The starting design was an antibody Fv that sat against a bacterial cupin, covering a strand near the target's N-terminus and a loop near its C-terminus.

Target: MSGPLAAQEAKVTELLSKDLTNLPGKEGLMITVEYPPGSSDPIHRHKAHAFVYVLEGSVVMQVRGGKQVTLTPGQTFYEGPDDVHVVGRNASGTKPAKFVVFLVKDKGAPVVVPAQ

Starting design: VH: QVQLQQPGAELVKPGASVKLSCKASGYSSTFYAIHWVKQRPGRGLEWIGRISLNLGKTAYNEKFKSKATLQVDKPSSTAYMQLSSLTSEDSAVYYCARDNGFYVNSLDYWGQGTTLTVSS VL: QAVVTQESALTTSPGETVTLTCRSSTGAITEDNYANWVQEKPDHLFTGLIGGTSFRIPGVPARFSGSLIGDKAALTITGGQTEDEAIYFCALFIDGVWVFGGGTKLTVL

The two are predicted to dock like this:
């Protein structure tokens, strides 16, 4: 689900996907996510281990029960398979932000599952 | 708006191969896969497989793994399914459908189907 | 080899609420089966309605909703209309493959 009426959804680009043969039933997926200025994600989860590395701009991230953090380039974030991502947004109303995510997930499963 | 364009019909002889096309237009920035589905009268729908448009990564129903080969041409946003060693059992309507697998696994847009007739 | 089972036919009336169900031979349907509901109208016109169990595809009328009820996936049409007469398929992701049900023919009288 996208955020505000402005239809400024995150731009997701698939970079790499490989079956992980030493982890039966698992795949690795690498994507980039670009947040337009002022954008935010709906609440979601991943059925995955997700490793985030910020490339450009600044993002605010929080999993339920954890600290809300503002991340700048070179900083990282982690979400586990049981975490609910309650805040994911561009920290800037004027500049885009971009990060890479590496996910270890079940083969064929979706990247994002909506949550409450 | 996303549209999936398929030829309406193909007539082929037993033993031959055919390559069915599915051209996507109205492409957005989200990534997705193209699924192929077989429909025969009284037999319901059978999932053949899927292919990611961006990377060409495939998954197949094992039943169809020796019958179907999925390919993509990313510049033209066209998915292809080649069916080999055709028999009358391959006569069916074949659909392509889009899966927006990033946010929700949903088969949201469907092509109109290609009616394949395998006849001598 | 999983089998997905749906009611073969149901009848409803305009304005009535009807629920179609979908069950799996492998056990209870969960969110990890990403249940999809697809409508087929005459001349092979297929339209996606619901994905991921409950997420209405953009443009689909609000009267369509998806859920899990007990061990089954369900499509509920609240206040059905005559144009809802169609065949409805569920599809489930089971063990890395998609499996379609046999379809439910909905008649609106």
């Amino acid at each position: 689900m996208s955020g505000p009426l402005a239809a400024q959804e995150a731009k997701v680009t698939e970079l790499l996907s490989k079956d992980l043969t030493n982890l039966p039933g698992k795949e690795g997926l690498m994507i980039t996510v670009e947040y337009p200025p002022g954008s935010s994600d709906p609440i979601h989860r991943h059925k995955a281990h997700a490793f985030v590395y910020v490339l450009e701009g600044s993002v605010v991230m929080q999993v339920r029960g954890g600290k809300q953090v503002t991340l700048t380039p070179g900083q990282t974030f982690y979400e586990g398979p049981d975490d609910v991502h309650v805040v994911g947004r561009n920290a800037s109303g004027t500049k885009p932000a971009k990060f890479v995510v590496f996910l270890v997930k079940d083969k064929g499963a979706p990247v994002v599952v909506p949550a409450q | 708006q996303v549209q999936l364009q398929q030829p309406g019909a193909e007539l082929v002889k037993p033993g031959a191969s055919v390559k069915l096309s599915c051209k996507a237009s109205g492409y957005s920035s989200t990534f997705y896969a193209i699924h192929w589905v077989k429909q025969r009268p009284g037999r319901g729908l059978e999932w053949i497989g899927r292919i990611s448009l961006n990377l060409g990564k495939t998954a197949y129903n094992e039943k169809f793994k020796s019958k179907a080969t999925l390919q993509v041409d990313k510049p033209s946003s066209t998915a292809y399914m080649q069916l080999s060693s055709l028999t009358s059992e391959d006569s069916a309507v074949y659909y392509c459908a889009r899966d927006n697998g990033f946010y929700v696994n949903s088969l949201d847009y469907w092509g109109q189907g290609t009616t394949l007739t395998v006849s001598s | 080899q999983a089998v997905v089972t749906q009611e073969s036919a149901l009848t409803t009336s305009p304005g009535e609420t009807v629920t179609l169900t979908c069950r799996s031979s492998t056990g209870a349907i969960t969110e990890d089966n990403y249940a999809n509901w697809v409508q087929e109208k005459p001349d092979h016109l297929f339209t996606g309605l619901i994905g991921g169990t409950s997420f209405r595809i953009p443009g689909v009328p609000a009267r369509f909703s998806g859920s899990l009820i007990g061990d089954k996936a369900a499509l509920t049409i609240t206040g059905g209309q005559t144009e809802d007469e169609a065949i409805y398929f569920c599809a489930l992701f089971i063990d890395g493959v998609w499996v379609f049900g046999g379809g439910t023919k909905l008649t609106v009288l």

Every structure and outcome here was predicted by computer, and none was measured in a lab. Numbering runs sequentially along each chain.

Heavy-chain Phe31 and Leu55 lay along the target strand from Val12 to Ser17, while heavy-chain Lys57 formed salt bridges with target Asp19 and Glu27. Heavy-chain Phe102 reached both the strand and the loop, whose stretch from Gly108 to Pro114 also met three light-chain aromatic rings. Each variant was built on the best design so far, its parent.

The first variant combined heavy-chain Ser29Asn with light-chain Tyr34His. The serine had grazed target Val12, and the tyrosine had rested on target Pro110 and Val113. Predicted binding was essentially unchanged, so the parent stayed. Asn29 found no lasting partner and His34 only brushed the loop, but new heavy-chain hydrogen bonds to that loop may have compensated.

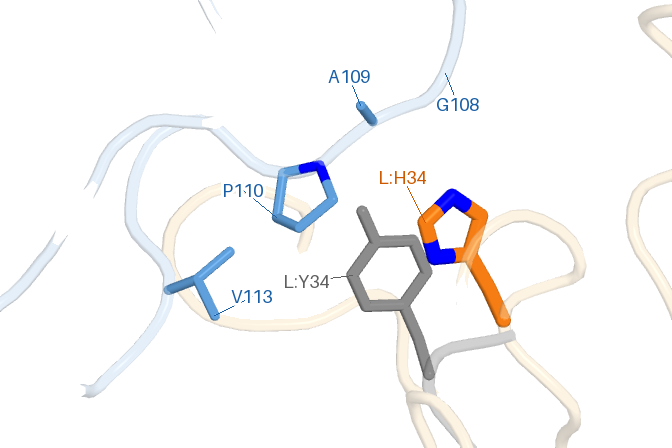
Light-chain Tyr34His is shown with the old side chain gray, the new one orange, and target Gly108, Ala109, Pro110 and Val113 blue. Dashes in these pictures mark polar contacts in a single prediction; the text follows the consensus of the predictions, so the two can differ.

Next came heavy-chain Phe31Leu and Asn54Arg with light-chain Phe93Tyr. Phe31 had covered target Val12 and Glu14, Asn54 had skimmed that glutamate, and Phe93 had met target Gly108. Predicted affinity held level, and the parent remained. Leu31 added target Ile31, while Arg54 and Tyr93 hydrogen-bonded to the target backbone at Glu14 and Lys107, respectively. These extra contacts brought no evident benefit.

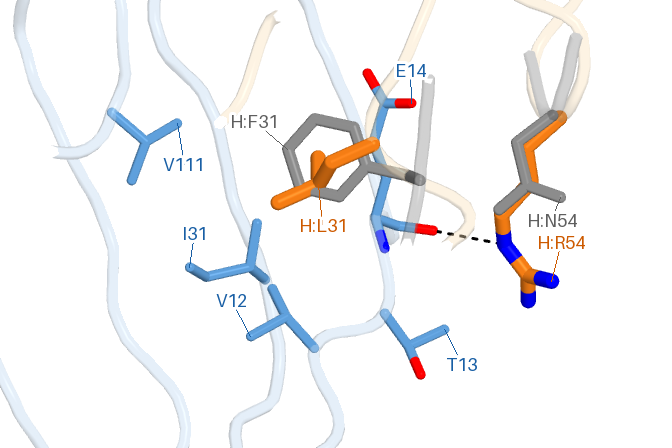
Heavy-chain Phe31Leu and Asn54Arg appear with target Val12, Thr13, Glu14 and Ile31.

Heavy-chain Phe102Tyr and light-chain Phe55Tyr each added a hydroxyl. The first ring had lain against target Val12, Val111 and Val112, the second against target Pro114. The pair was predicted to strengthen binding and was carried forward. Both rings kept their partners, Tyr102 now paired its backbone with Val111 as well as Val112, and heavy-chain Asn105 hydrogen-bonded to the backbone of target Gly108. Closer pairing with the loop may have helped, though the same bonds had appeared in the first variant without a gain.

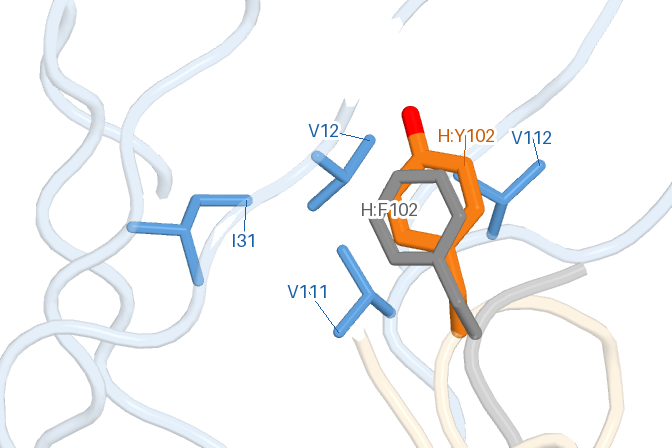
Heavy-chain Phe102Tyr is drawn among target Val12, Ile31, Val111 and Val112.

Heavy-chain Phe31Lys and Asn105Ile followed. The ring had touched target Val12, Glu14 and Val111, and the asparagine target Gly108 and Pro110. Predicted binding was reduced, and both changes were dropped. Lys31 scarcely reached the strand, while Ile105 met target Ala109 and Pro110 without the hydrogen bond to Gly108. Losing either the ring's packing or that bond could have been responsible.

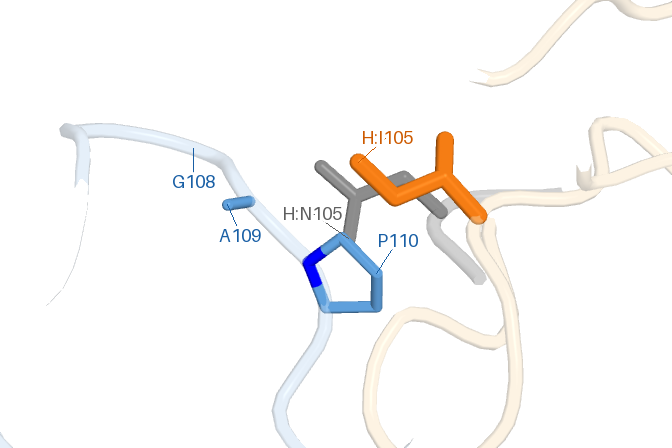
Heavy-chain Asn105Ile is shown beside target Gly108, Ala109 and Pro110.

Another variant joined heavy-chain Leu55Trp to light-chain Asp32Lys and Tyr34Arg. On the target, the leucine had spanned Glu14 to Ser17, the aspartate had paired with Lys47, and the tyrosine had covered Ala109 and Pro110. Predicted affinity decreased sharply, so the parent stood. Trp55 and Arg34 made hydrogen bonds to the target backbone, but the salt bridge vanished. Adding two positive charges near target lysines was plausibly costly, as the tryptophan's bulk may have been.

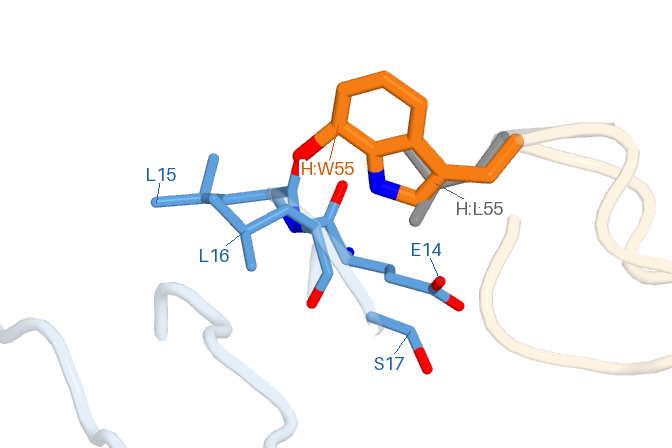
Heavy-chain Leu55Trp appears along target Glu14, Leu15, Leu16 and Ser17.

Heavy-chain Ser52Val and Asn54Arg replaced two hydrogen-bond partners of target Glu14. This variant was expected to be a weaker binder and was set aside. Arg54 preserved the bond to the backbone, whereas Val52, lacking a hydroxyl, lost contact. Since the arginine had been tolerated earlier, the missing serine seemed the likelier cause.

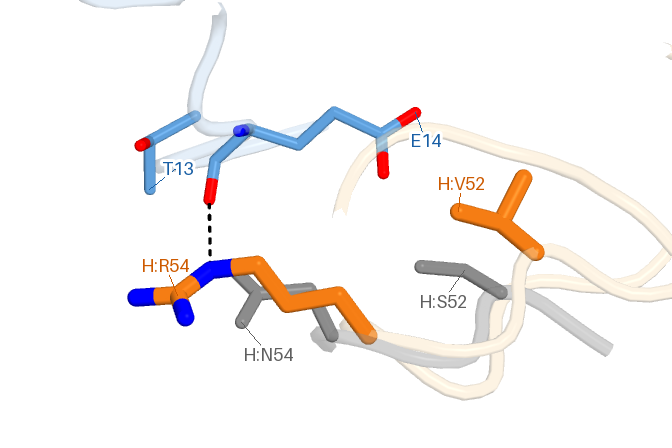
Heavy-chain Ser52Val and Asn54Arg are drawn with target Thr13 and Glu14.

Then came light-chain Phe93Leu and Asp95Asn. In this parent the ring had leaned on target Lys107, and the aspartate had no regular partner. Predicted binding improved, making this the new parent. Leu93 settled against target Gly108, Asn95 stayed free, and heavy-chain Lys57 picked up target Lys18. The smaller side chain may have fitted the loop better, although removing the negative charge could also have mattered.

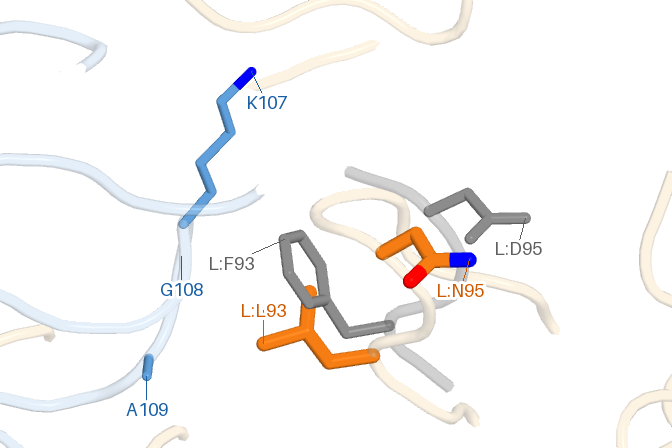
Light-chain Phe93Leu and Asp95Asn are shown with target Lys107, Gly108 and Ala109.

Heavy-chain Phe31Leu was next paired with Leu55Tyr on the same chain. The phenylalanine had contacted target Glu14, Leu29, Ile31 and Val111, and the leucine target Glu14 through Leu16. The combination was predicted to weaken binding greatly and was discarded. Leu31 made a backbone hydrogen bond with target Val12 but lost those three hydrophobic partners, while Tyr55 gained none. Phe31Leu had appeared earlier without a net penalty, so the larger residue at 55, or the altered context, may have been to blame.

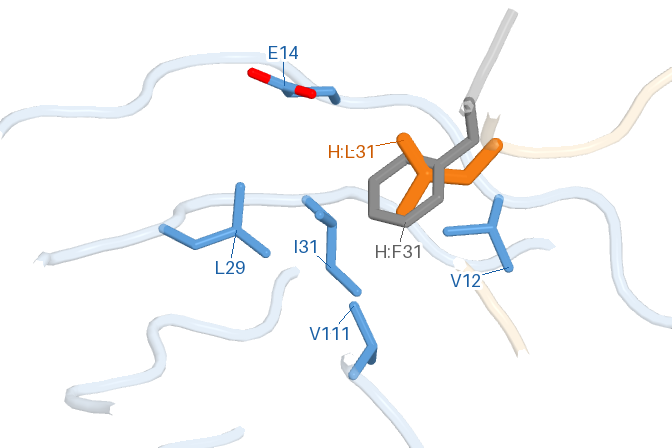
Heavy-chain Phe31Leu appears with target Val12, Glu14, Leu29, Ile31 and Val111.

Heavy-chain Ser29Lys and light-chain Ile29Val altered two residues with no persistent hold on the target. Predicted binding stayed much the same, and neither was kept. Lys29 formed a salt bridge with target Glu9, perhaps too exposed to water to contribute much, and Val29 remained unengaged.

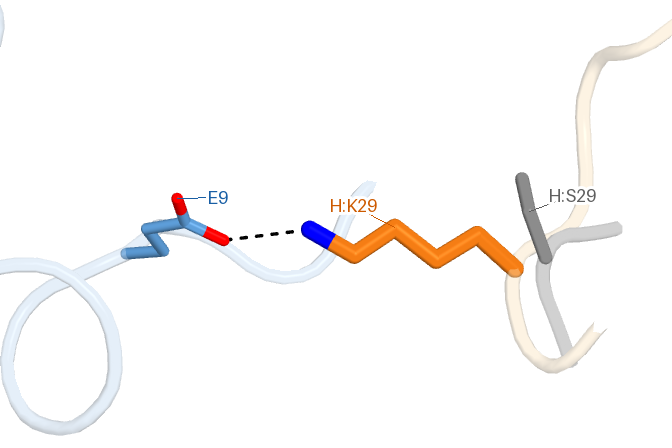
Heavy-chain Ser29Lys is drawn with target Glu9.

Heavy-chain Ser29Lys returned alongside heavy-chain Leu107Phe, again replacing residues without steady target contacts. Predicted affinity increased, and both entered the parent. Lys29 merely grazed target Val12, and Phe107 stayed off the target. Elsewhere, heavy-chain Val104 and light-chain Leu93 gained packing on the target loop, while some hydrogen bonds to it disappeared. An indirect adjustment of the binding loops was possible, but the contacts gave no clear explanation.

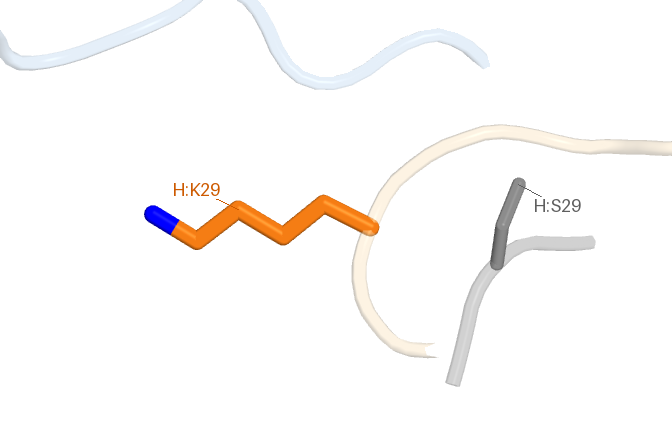
Heavy-chain Ser29Lys is shown with no target residue near enough to draw.

The following variant carried heavy-chain Phe31Ile and Gly101Arg with light-chain Gly96Leu. Phe31 had rested on target Val12 and Glu14, while the glycines had just reached target Val111 and Lys107, respectively. Predicted binding was greatly reduced, leaving the parent in place. Yet Arg101 formed salt bridges with target Glu14 and Glu27, Ile31 kept its partners, and Leu96 pressed against Lys107. Repulsion between the arginine and target Lys105, or strain from replacing flexible glycines, may have outweighed those contacts.

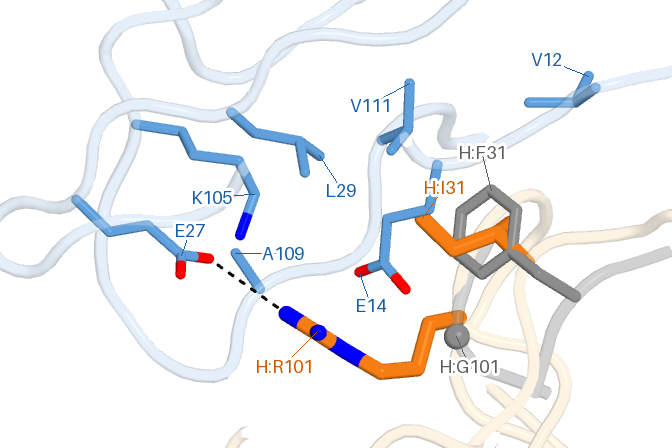
Heavy-chain Phe31Ile and Gly101Arg appear with target Val12, Glu14, Glu27, Lys105 and Val111.

Heavy-chain Leu55Gln and Tyr102Lys replaced the leucine on target Glu14 through Leu16 and the ring on target Val12, Val111 and Val112. Predicted affinity decreased, and the parent was retained. Gln55 hydrogen-bonded to the Glu14 backbone but let go of Leu16, while Lys102 kept its backbone pairing but lost packing against Val111. Polar side chains probably covered these greasy surfaces less well.

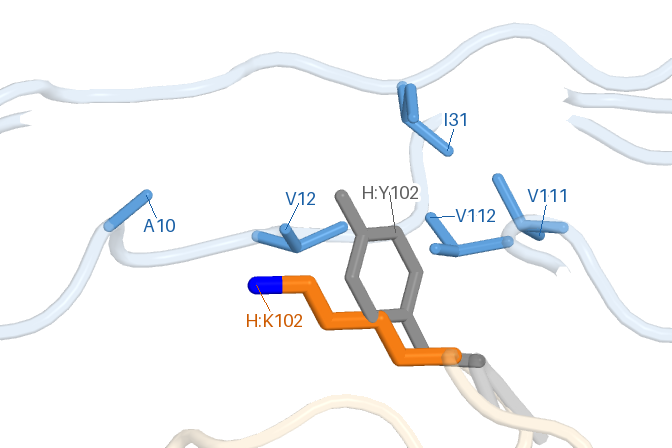
Heavy-chain Tyr102Lys is drawn among target Val12, Ile31, Val111 and Val112.

Light-chain Tyr55Phe was then combined with light-chain Gly96Leu. The tyrosine had both lain on target Pro114 and hydrogen-bonded to its backbone, and the glycine had brushed target Lys107. The result was expected to be a much weaker binder and was not pursued. Phe55 retained only the packing, while Leu96 met target Gly25 and Lys107. The lost hydroxyl may have mattered, but Gly96Leu had now accompanied two large predicted losses, and neither change was tested alone.

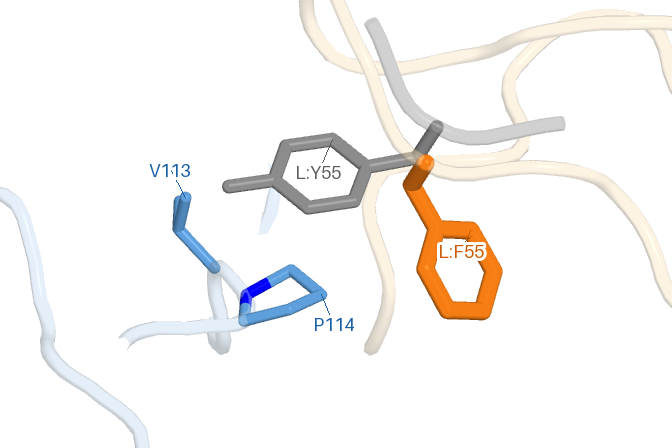
Light-chain Tyr55Phe is shown beside target Val113 and Pro114.

Heavy-chain Tyr32Gln and Tyr103Asn came together with light-chain Val97Leu. Of the old residues, only Tyr103 had steadily touched the target, at Val112. The changes were predicted to strengthen binding and were kept. Asn103 only skimmed target Pro110 and Val112, and the other two stayed clear, so direct contacts did not account for the gain.

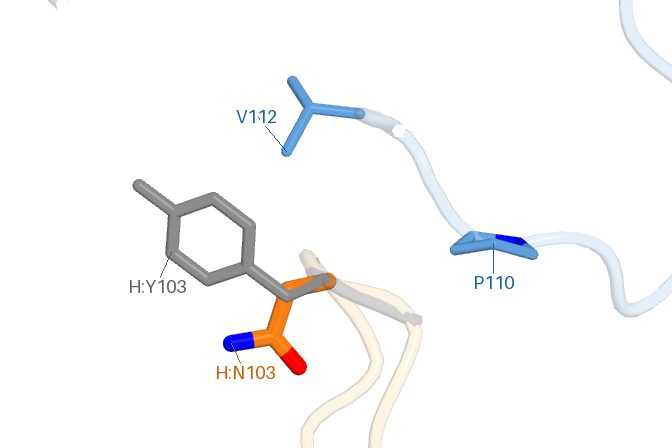
Heavy-chain Tyr103Asn appears with target Pro110 and Val112.

That variant was the best overall, with a confidently modelled interface and predicted binding far better than at the start.

Final design: VH: QVQLQQPGAELVKPGASVKLSCKASGYSKTFQAIHWVKQRPGRGLEWIGRISLNLGKTAYNEKFKSKATLQVDKPSSTAYMQLSSLTSEDSAVYYCARDNGYNVNSFDYWGQGTTLTVSS VL: QAVVTQESALTTSPGETVTLTCRSSTGAITEDNYANWVQEKPDHLFTGLIGGTSYRIPGVPARFSGSLIGDKAALTITGGQTEDEAIYFCALLINGLWVFGGGTKLTVL

It carried heavy-chain Ser29Lys, Tyr32Gln, Phe102Tyr, Tyr103Asn and Leu107Phe, plus light-chain Phe55Tyr, Phe93Leu, Asp95Asn and Val97Leu.

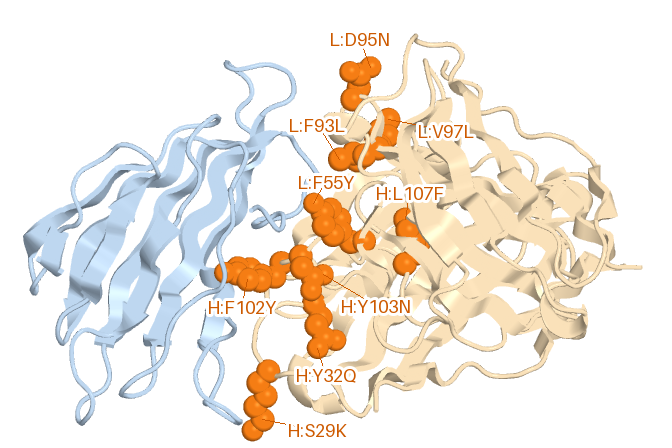
The final complex is shown with the target pale blue, the binder pale orange, and side chains that differ from the start as orange spheres.

Because changes always came in groups, the preference at any one position remained an inference. Along the target strand, the predictions favored hydrophobic heavy-chain Phe31 and Leu55, a small hydrogen-bonding residue at heavy-chain 52 facing Glu14, and designs that retained heavy-chain Lys57 beside target Asp19 and Glu27. On the target loop, they favored heavy-chain Tyr102 across the valines with its backbone paired, light-chain Tyr55 on Pro114, and aliphatic packing from light-chain Leu93 and heavy-chain Val104. Nearby, they favored keeping light-chain Asp32 opposite target Lys47. They went against variants that put lysine at heavy-chain 31 or 102, aromatic or polar residues at heavy-chain 55, positive charges at light-chain 32 and 34, or large side chains in place of heavy-chain Gly101 and light-chain Gly96, even when new hydrogen bonds or salt bridges formed.